# Antibody Fv variants against Desulfoluna hemerythrin

The target, hemerythrin from Desulfoluna: MTEPLVWTEAISVNIPEIDEQHQALFAIINDIIKVHEEQGGPGEILMRIGQLMDYSDRHFLTEEKLMIRHKFPRFVEHNKAHMAYMEQVDLFISDYKTNKQGLIHDMLEFLTHWWREHVSRSDPAYARHIHSD

The starting Fv, with heavy (HC) and light (LC) chains each numbered sequentially: VH: EVQLQESGPSLVKPSQTLSLTCSVTGDSLAVRAVSWIRKFPGNKLEYMGYIKYLGDTYYHPSLKSRISITRDTSKNQHYLQLSSVTTEDTATYYCANGNGSYWGEGTLVTVSA VL: DIVLTQSPATLSVTPGDSVSLSCRASQSVFNVLHWYQQKSHESPRLLIKYNSILASGIPSRFSGSGSGTDFTLSINSVETEDFGMYFCQQAFSRPLTFGGGTKLEIK

This is the structural model for those sequences.
């Protein structure tokens, strides 16, 4: 069973809009985990993954605008990580649609691991840059 | 905000290659993936293909032997090439971002001898 | 290929009427069905995602409903700016396909 994401002050980047978006993303992913555990159908899962993708896109845009405004030197690296995430989720969606139901667990493990690492390791780098600016 | 605009020839002869450009201006970060869609006379829409976030492409199977979708990220431009055209390729061609929230104005391409 | 059949082909109404436009899929697309509006000389505009989620900036008089293979776009109290073409599009299975459209026109 995939463990839910937990947001705490320990992973705050001290940028209120970003912290709120991280919490919203965690909530969306945790809802997908719950629906899967409750044996929700493909439509329920696909709709929520679609919402996750839309929200992720909006969140990444917010971060990238901040990074550009503050001239974050590793913007290109960070942007590539965002795009690789989007591509990987698209691959999971495509595989799920072809009835590879064992992949829902793998997708949830990917989502939870990626977001834990991104929020706790990647995002603080630009946030520290912004705060020293 | 974001603007997409198609450009290219309005008239192409049979057997030639149709080449179109999609230029992205304004808040170009909002456009991460680009799709090409065409509308035939009679209002039939066809999803031709797209280029994804890291440059991988998907093409409609009926077009796969004739279509190429590419991009130049330094110019914020995306390109459609469709080879060996016939009169059946006469359509209005659109580019759109991946989730369909921004569309270009469309450009009519007529294939005629 | 999943075929989407829209009906009626043309719907003539007076502003203020409420209407329903049908989209039927040849096999289940679950809820992975989107609706677009296209007015004369304009680009398509996304109205509804995943059958039921209003796109950004779309008025609440638009709504989507349905199940599996049968989908309905509803417009409560049609306004003059609503006349034009409406297309459904499935994004469940490749190739992605559109319906043939419904023309909403003034009576």
């Amino acid at each position: 069973m995939t463990e839910p994401l937990v947001w705490t002050e320990a992973i705050s980047v001290n940028i209120p809009e970003i912290d709120e978006q991280h919490q919203a993303l965690f909530a969306i992913i945790n809802d997908i985990i719950k629906v899967h555990e409750e044996q929700g159908g493909p439509g329920e899962i696909l709709m929520r993954i679609g919402q996750l993708m839309d929200y992720s896109d909006r969140h990444f845009l917010t971060e990238e605008k901040l990074m550009i405004r503050h001239k974050f030197p590793r913007f290109v690296e960070h942007n590539k990580a965002h795009m690789a995430y989007m591509e990987q989720v698209d691959l999971f969606i495509s595989d799920y649609k072809t009835n590879k139901q064992g992949l829902i667990h793998d997708m949830l493990e990917f989502l939870t691991h990626w977001w834990r690492e991104h929020v706790s390791r990647s995002d603080p780098a630009y946030a520290r840059h912004i705060h020293s600016d | 905000e974001v603007q997409l605009q198609e450009s290219g020839p309005s008239l192409v002869k049979p057997s030639q290659t149709l080449s179109l450009t999609c230029s992205v201006t304004g808040d170009s970060l909002a456009v991460r993936a680009v799709s090409w869609i065409r509308k035939f006379p009679g209002n039939k829409l066809e999803y031709m293909g797209y280029i994804k976030y890291l440059g991988d492409t998907y093409y409609h199977p009926s077009l796969k032997s004739r279509i190429s979708i590419t991009r130049d990220t330094s110019k914020n431009q995306h390109y459609l090439q469709l080879s060996s055209v016939t009169t059946e390729d006469t359509a209005t061609y659109y580019c759109a971002n991946g989730n369909g929230s921004y569309w270009g104005e469309g450009t009519l391409v007529t294939v005629s001898a | 290929d999943i075929v989407l059949t829209q009906s009626p082909a043309t719907l003539s109404v007076t502003p203020g009427d409420s209407v329903s436009l049908s989209c039927r899929a040849s096999q289940s697309v679950f809820n992975v069905l989107h609706w677009y509006q296209q007015k004369s000389h304009e680009s398509p505009r996304l109205l509804i995602k995943y059958n039921s989620i209003l796109a950004s900036g779309i008025p609440s008089r638009f709504s989507g409903s349905g199940s599996g293979t049968d989908f309905t776009l509803s417009i409560n109290s049609v306004e003059t700016e609503d006349f034009g073409m409406y297309f459904c599009q499935q994004a469940f299975s490749r190739p992605l396909t559109f319906g043939g459209g419904t023309k909403l026109e003034i009576k």

All structures and substitution effects described here are computed predictions, not measurements.

## 1. LC 50

LC tyrosine 50, which lies against target Met47 and Gly50, is changed to tryptophan. The variant is expected to be a weaker binder than the starting design, which remains the reference. Trp50 trades target Met47 for Ile93. Despite some new contacts nearby, LC Asn31 loses target Gly43 and HC Lys52 loses its salt bridge to target Glu87, suggesting that the larger ring shifts the fit.

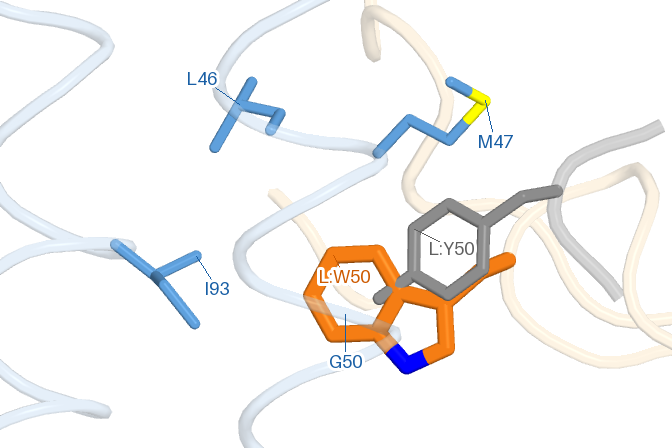
LC tyrosine 50 (old, gray) to tryptophan (new, orange), with target Leu46, Met47, Gly50 and Ile93 (blue). Only one of the repeated predictions is pictured each time, with dashes for its possible hydrogen bonds; only those that persist from model to model count as bonds in the text.

## 2. HC 27 and 54

HC aspartate 27, salt-bridged to target Lys65, becomes tyrosine, and HC leucine 54, which contacts target Met83, Ala84 and Glu87, becomes methionine. The pair is predicted to impair binding severely. Tyr27 only grazes the target, Met54 loses Ala84 and a backbone hydrogen bond to Glu87, and the HC Lys52 salt bridge disappears. Either substitution could be responsible.

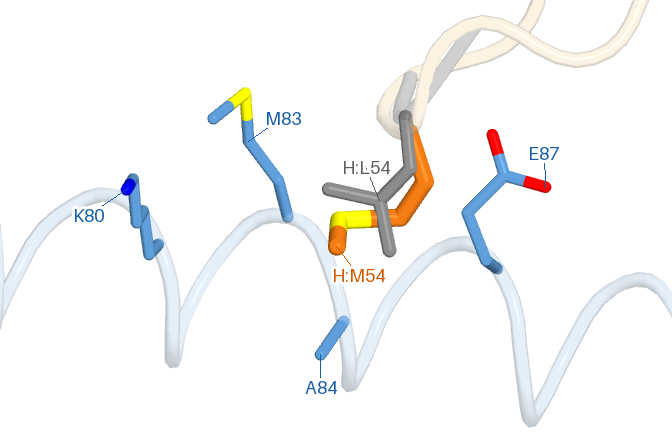
HC leucine 54 to methionine, with target Met83, Ala84 and Glu87.

## 3. LC 30

LC phenylalanine 30 to leucine replaces a CDR-L1 ring resting on target Pro42 and Gly43. Predicted binding is essentially unchanged, and the reference stands. Leu30 keeps Pro42 and reaches target Leu46, so an aromatic ring appears unnecessary here.

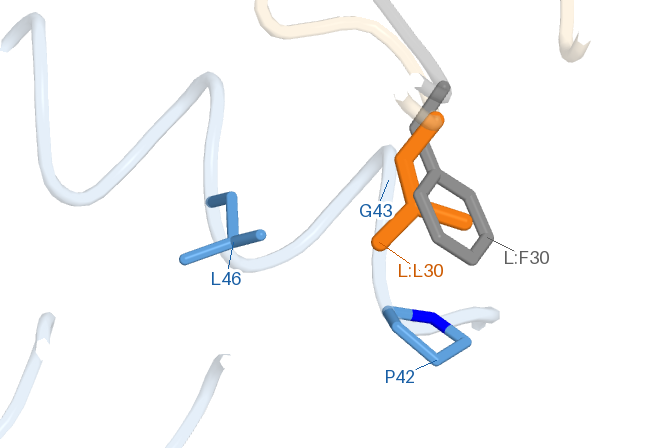
LC phenylalanine 30 to leucine, with target Pro42, Gly43 and Leu46.

## 4. HC 53 and LC 50

This variant combines HC tyrosine 53 to arginine with LC tyrosine 50 to alanine. The HC ring covers target Met83, Met86 and Glu87, and the LC ring covers Met47 and Gly50. The variant comes out far behind in the prediction, with no reliable binding geometry. Losing aromatic packing on methionines is a plausible cause, though the two sites cannot be separated.

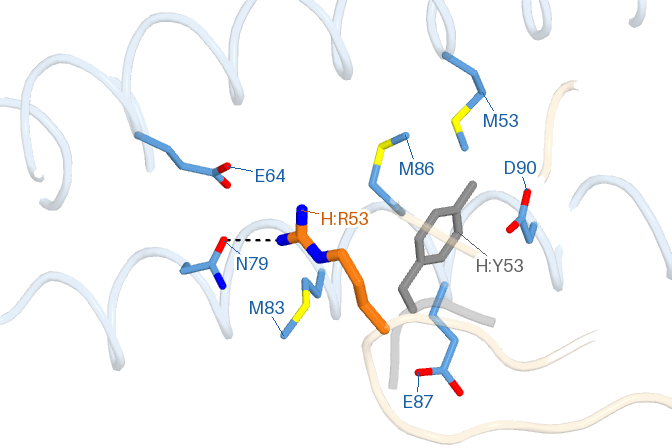
HC tyrosine 53 to arginine, with target Met83, Met86 and Glu87.

## 5. HC 32

HC arginine 32 in CDR-H1 forms salt bridges with target Asp57 and Glu64. Changing it to tyrosine is predicted to impair binding greatly, and the Fv can no longer be placed with confidence. A neutral ring presumably cannot replace a positive charge between two carboxylates.

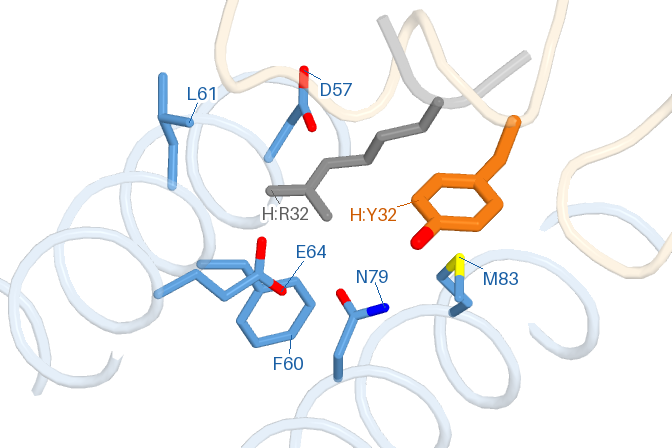
HC arginine 32 to tyrosine, overlaid on the reference pose, with target Asp57 and Glu64.

## 6. LC 30 and 52

LC phenylalanine 30, on target Pro42 and Gly43, becomes valine, while LC serine 52, which has no steady contact, becomes lysine. The variant is expected to be a stronger binder and becomes the reference. Val30 only brushes Pro42 and Gly43, Lys52 just reaches target Met47, and HC Leu54 loses target Ala84. These contacts do not explain the gain.

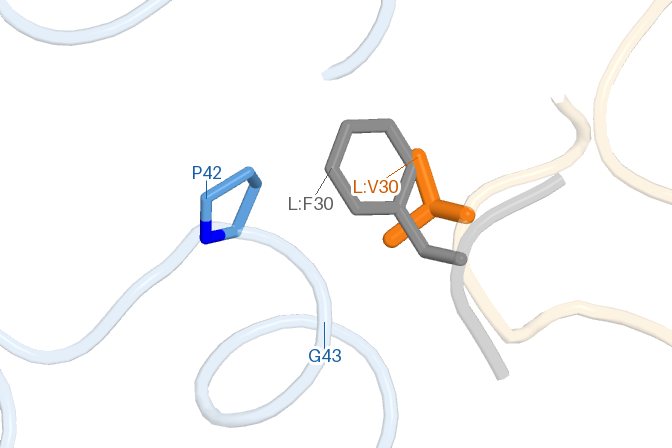
LC phenylalanine 30 to valine, with target Pro42 and Gly43.

## 7. HC 52 with LC 30 and 52

HC lysine 52 to glycine removes the side chain paired with target Glu87. Two lightly contacting residues also revert, LC valine 30 to phenylalanine and LC lysine 52 to serine. The variant falls behind in the prediction and is dropped. Gly52 makes no steady contact, while Phe30 again rests on target Pro42 and Gly43. The lost salt bridge may matter, but undoing the previous gain could suffice.

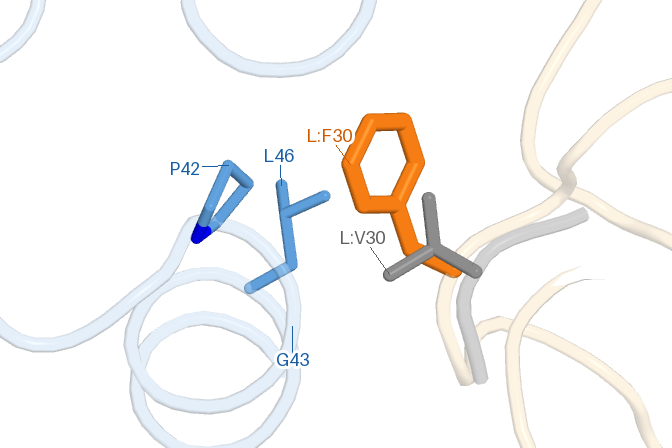
LC valine 30 to phenylalanine, with target Pro42, Gly43 and Leu46.

## 8. LC 50, 53 and 92

The substitutions are LC tyrosine 50 to threonine, isoleucine 53 to proline and phenylalanine 92 to threonine. The first two original residues flank target Met47, and the third packs against and hydrogen-bonds to target Lys97. A much weaker binder is expected, and no dependable pose emerges. The combination probably strips away too much nonpolar surface, and proline may also distort CDR-L2.

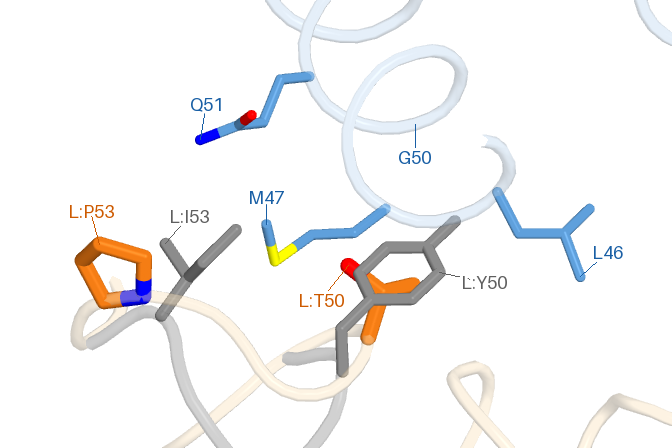
LC tyrosine 50 to threonine and isoleucine 53 to proline, overlaid on the reference pose, with target Met47, Gly50 and Gln51.

## 9. LC 93

LC serine 93, a CDR-L3 residue without steady target contact, is changed to isoleucine. The prediction is level with the reference, which is retained. Ile93 also stays clear of the target, which likely explains the tolerance.

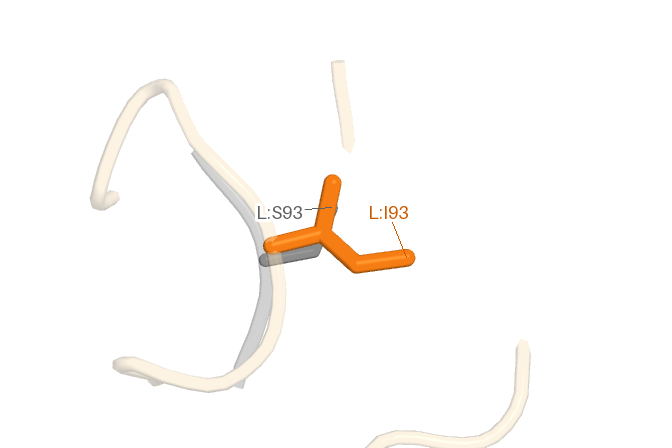
LC serine 93 to isoleucine, with no target residue close enough to draw.

## 10. HC 52 and 53

HC lysine 52 to arginine and HC tyrosine 53 to arginine alter the CDR-H2 residues that bridge to target Glu87 and cover Met83 and Met86. Together they are predicted to impair binding sharply, leaving the pose uncertain. Arg53 is shared with variant 4, which suggests, without isolating the effect, that this methionine patch prefers a ring to a charge.

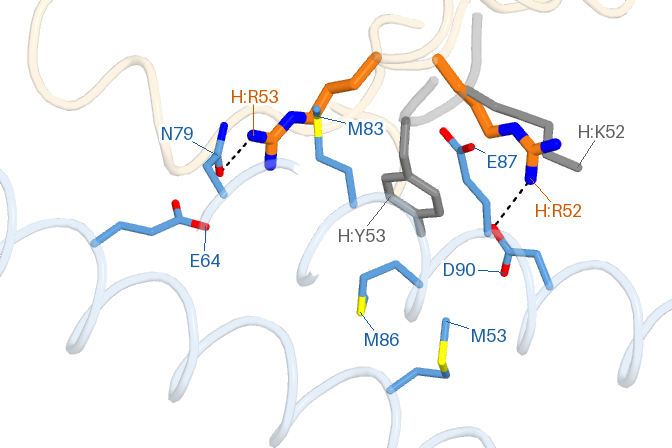
HC lysine 52 and tyrosine 53 to arginine, with target Met83, Met86, Glu87 and Asp90.

## 11. HC 32 and 99

HC arginine 32, which bridges target Asp57 and Glu64 and touches Met83, becomes histidine. HC asparagine 99, in slight contact with target Asp54, becomes threonine. The prediction puts this variant far behind. His32 keeps Met83 and hydrogen-bonds to target Asn79 but forms neither salt bridge, while Thr99 lies against Asp54 and Asp57. As in variant 5, the lost charge is the likely cause, although Thr99 may contribute.

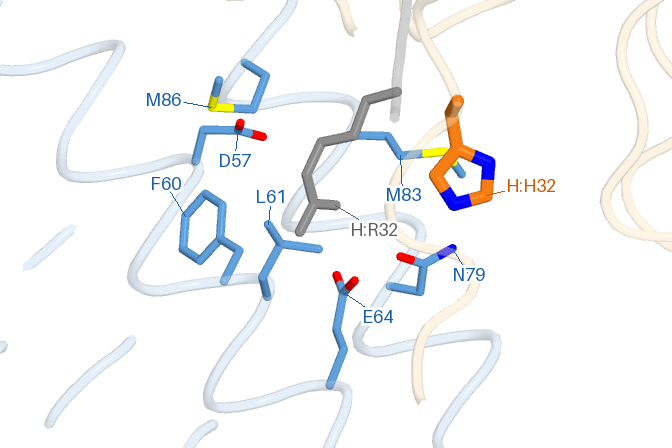
HC arginine 32 to histidine, with target Asp57, Glu64, Asn79 and Met83.

## 12. HC 32 and LC 92

HC arginine 32 to leucine, again at target Asp57 and Glu64, is paired with LC phenylalanine 92 to tryptophan, at target Lys97. The variant is expected to be a far weaker binder and yields no trustworthy pose. Leucine cannot pair with carboxylates, which could account for the result and leaves the effect of Trp92 unknown.

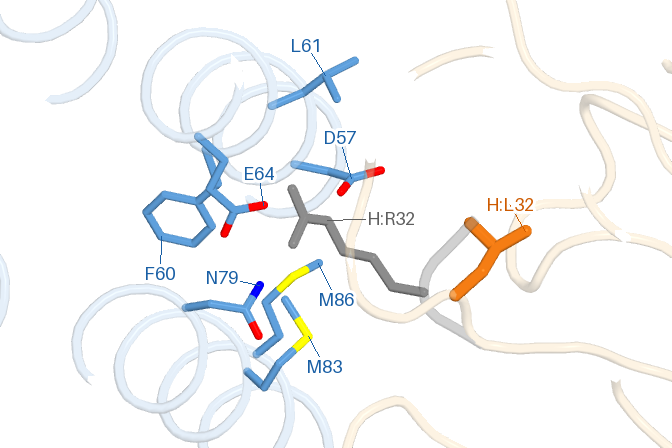
HC arginine 32 to leucine, overlaid on the reference pose, with target Asp57 and Glu64.

## 13. HC 56

HC aspartate 56, in CDR-H2 close to target Glu87, is changed to serine. This substitution is predicted to improve binding and is carried forward. Ser56 hardly contacts Glu87, so the benefit probably comes from relieving repulsion between two negative charges.

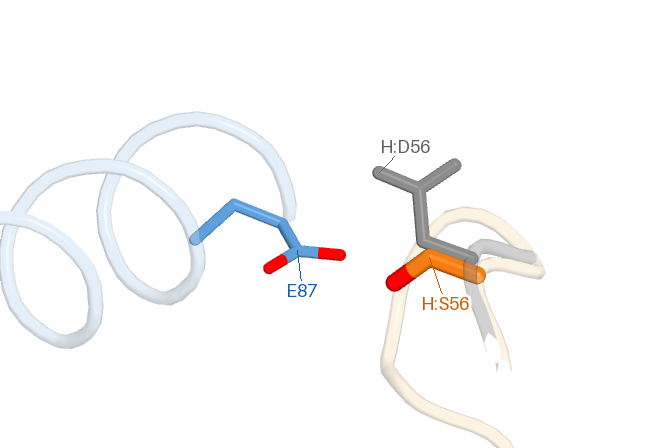
HC aspartate 56 to serine, with target Glu87.

## 14. HC 29 and 56

HC leucine 29, against target Glu64 and Ile68, becomes phenylalanine, and HC serine 56, beside target Glu87, returns to aspartate. The variant comes out far behind in the prediction and is discarded. Phe29 contacts target Leu61, Ile68 and Phe75 but loses Glu64. Asp56 restores the like-charge pairing, which likely explains part of the decline, and the bulkier ring may add to it.

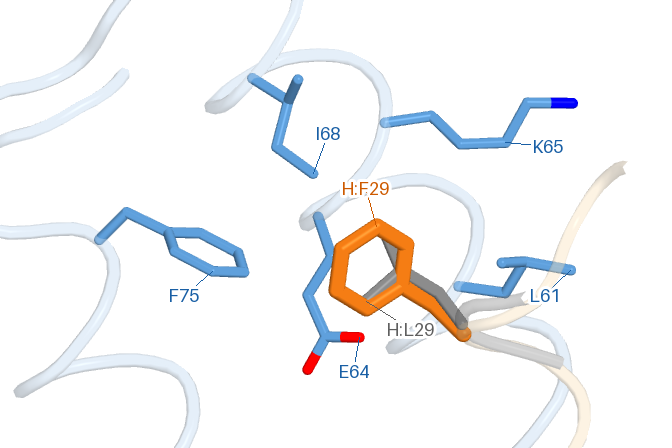
HC leucine 29 to phenylalanine, with target Leu61, Glu64, Ile68 and Phe75.

## 15. HC 33 and 98 with LC 93

Three residues without steady target contact change: HC alanine 33 to tryptophan, HC glycine 98 to arginine and LC serine 93 to isoleucine. The variant comes out ahead in the prediction and becomes the reference. Trp33 packs against target Asp90. Arg98, in CDR-H3, lies on target Met53 and forms salt bridges with Asp54 and Asp57. HC Arg32 gives up Asp57, while HC Tyr53 gains a hydrogen bond to it. Ile93 makes no steady contact and was neutral alone, so the gain probably comes from one or both HC substitutions.

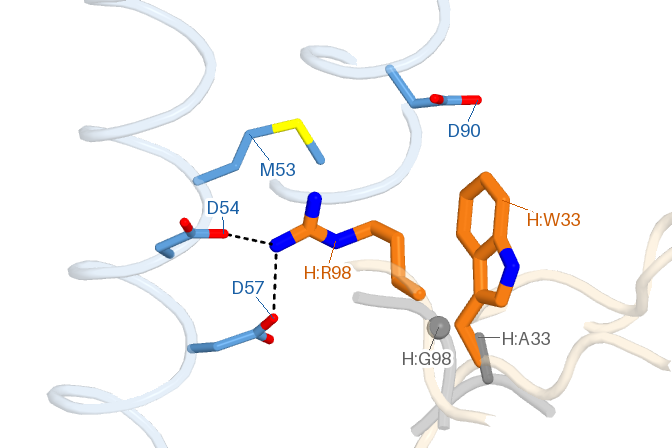
HC alanine 33 to tryptophan and glycine 98 to arginine, with target Met53, Asp54, Asp57 and Asp90.

## 16. HC 52 and LC 94

HC lysine 52, now lying on target Glu87 and salt-bridged to Asp90, becomes arginine. LC arginine 94, which has no steady contact, becomes serine. A weaker binder is expected, so the reference is kept. Arg52 preserves the salt bridge and Ser94 stays off the target. HC Tyr53 loses its packing on Glu87 and LC Phe92 on target Lys97, but other contacts form, and the cause is unclear.

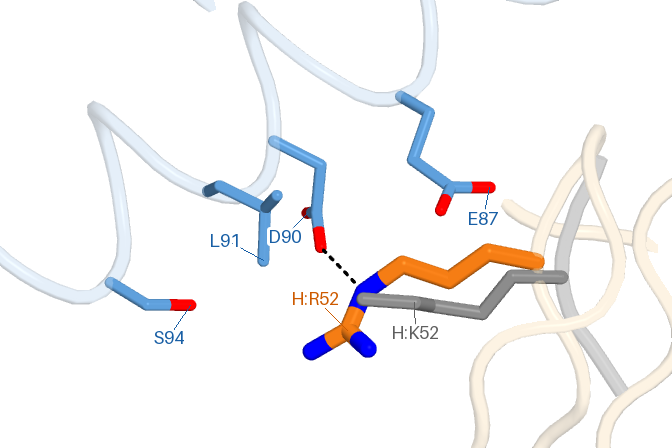
HC lysine 52 to arginine, with target Glu87 and Asp90.

## Final design

Variant 15 is the best design, with a confidently modelled interface and much stronger predicted binding than the start. It carries HC Trp33, Ser56 and Arg98 and LC Val30, Lys52 and Ile93.

Final sequence: VH: EVQLQESGPSLVKPSQTLSLTCSVTGDSLAVRWVSWIRKFPGNKLEYMGYIKYLGSTYYHPSLKSRISITRDTSKNQHYLQLSSVTTEDTATYYCANRNGSYWGEGTLVTVSA VL: DIVLTQSPATLSVTPGDSVSLSCRASQSVVNVLHWYQQKSHESPRLLIKYNKILASGIPSRFSGSGSGTDFTLSINSVETEDFGMYFCQQAFIRPLTFGGGTKLEIK

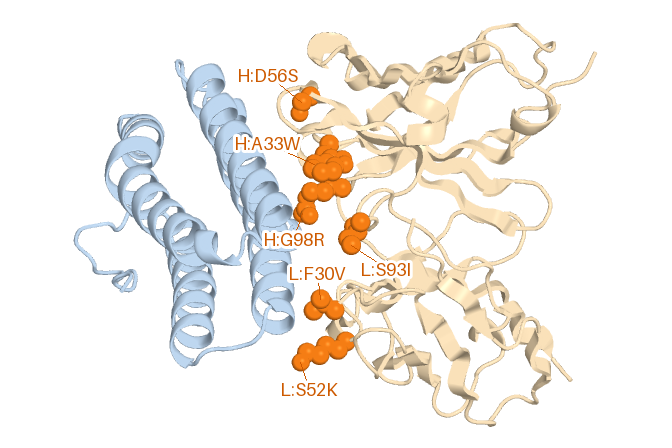
The final complex, with the target pale blue, the binder pale orange and side chains that differ from the start as orange spheres.

## What the target favors

The predictions favor positive side chains facing the target's acidic helical surface: HC Arg32 at Glu64, HC Arg98 and LC Lys49 at Asp54, with Arg98 also reaching Asp57, and HC Lys52 near Glu87 and Asp90. Arg32 has the strongest support, since every variant replacing it falls far behind. HC Asp27 supplies the opposite charge for target Lys65.

They also favor aromatic and aliphatic packing: HC Tyr53 and Leu54 around target Met83, LC Tyr50 and Ile53 on Met47, LC Phe92 on Leu46 and Lys97, and HC Trp33 against Asp90. Most of this evidence comes from combined substitutions. LC 30 and 93 appear more permissive.

The predictions argue against a neutral residue at HC 32, an acid at HC 56 beside target Glu87, tryptophan at LC 50 and, less certainly, arginine at HC 53.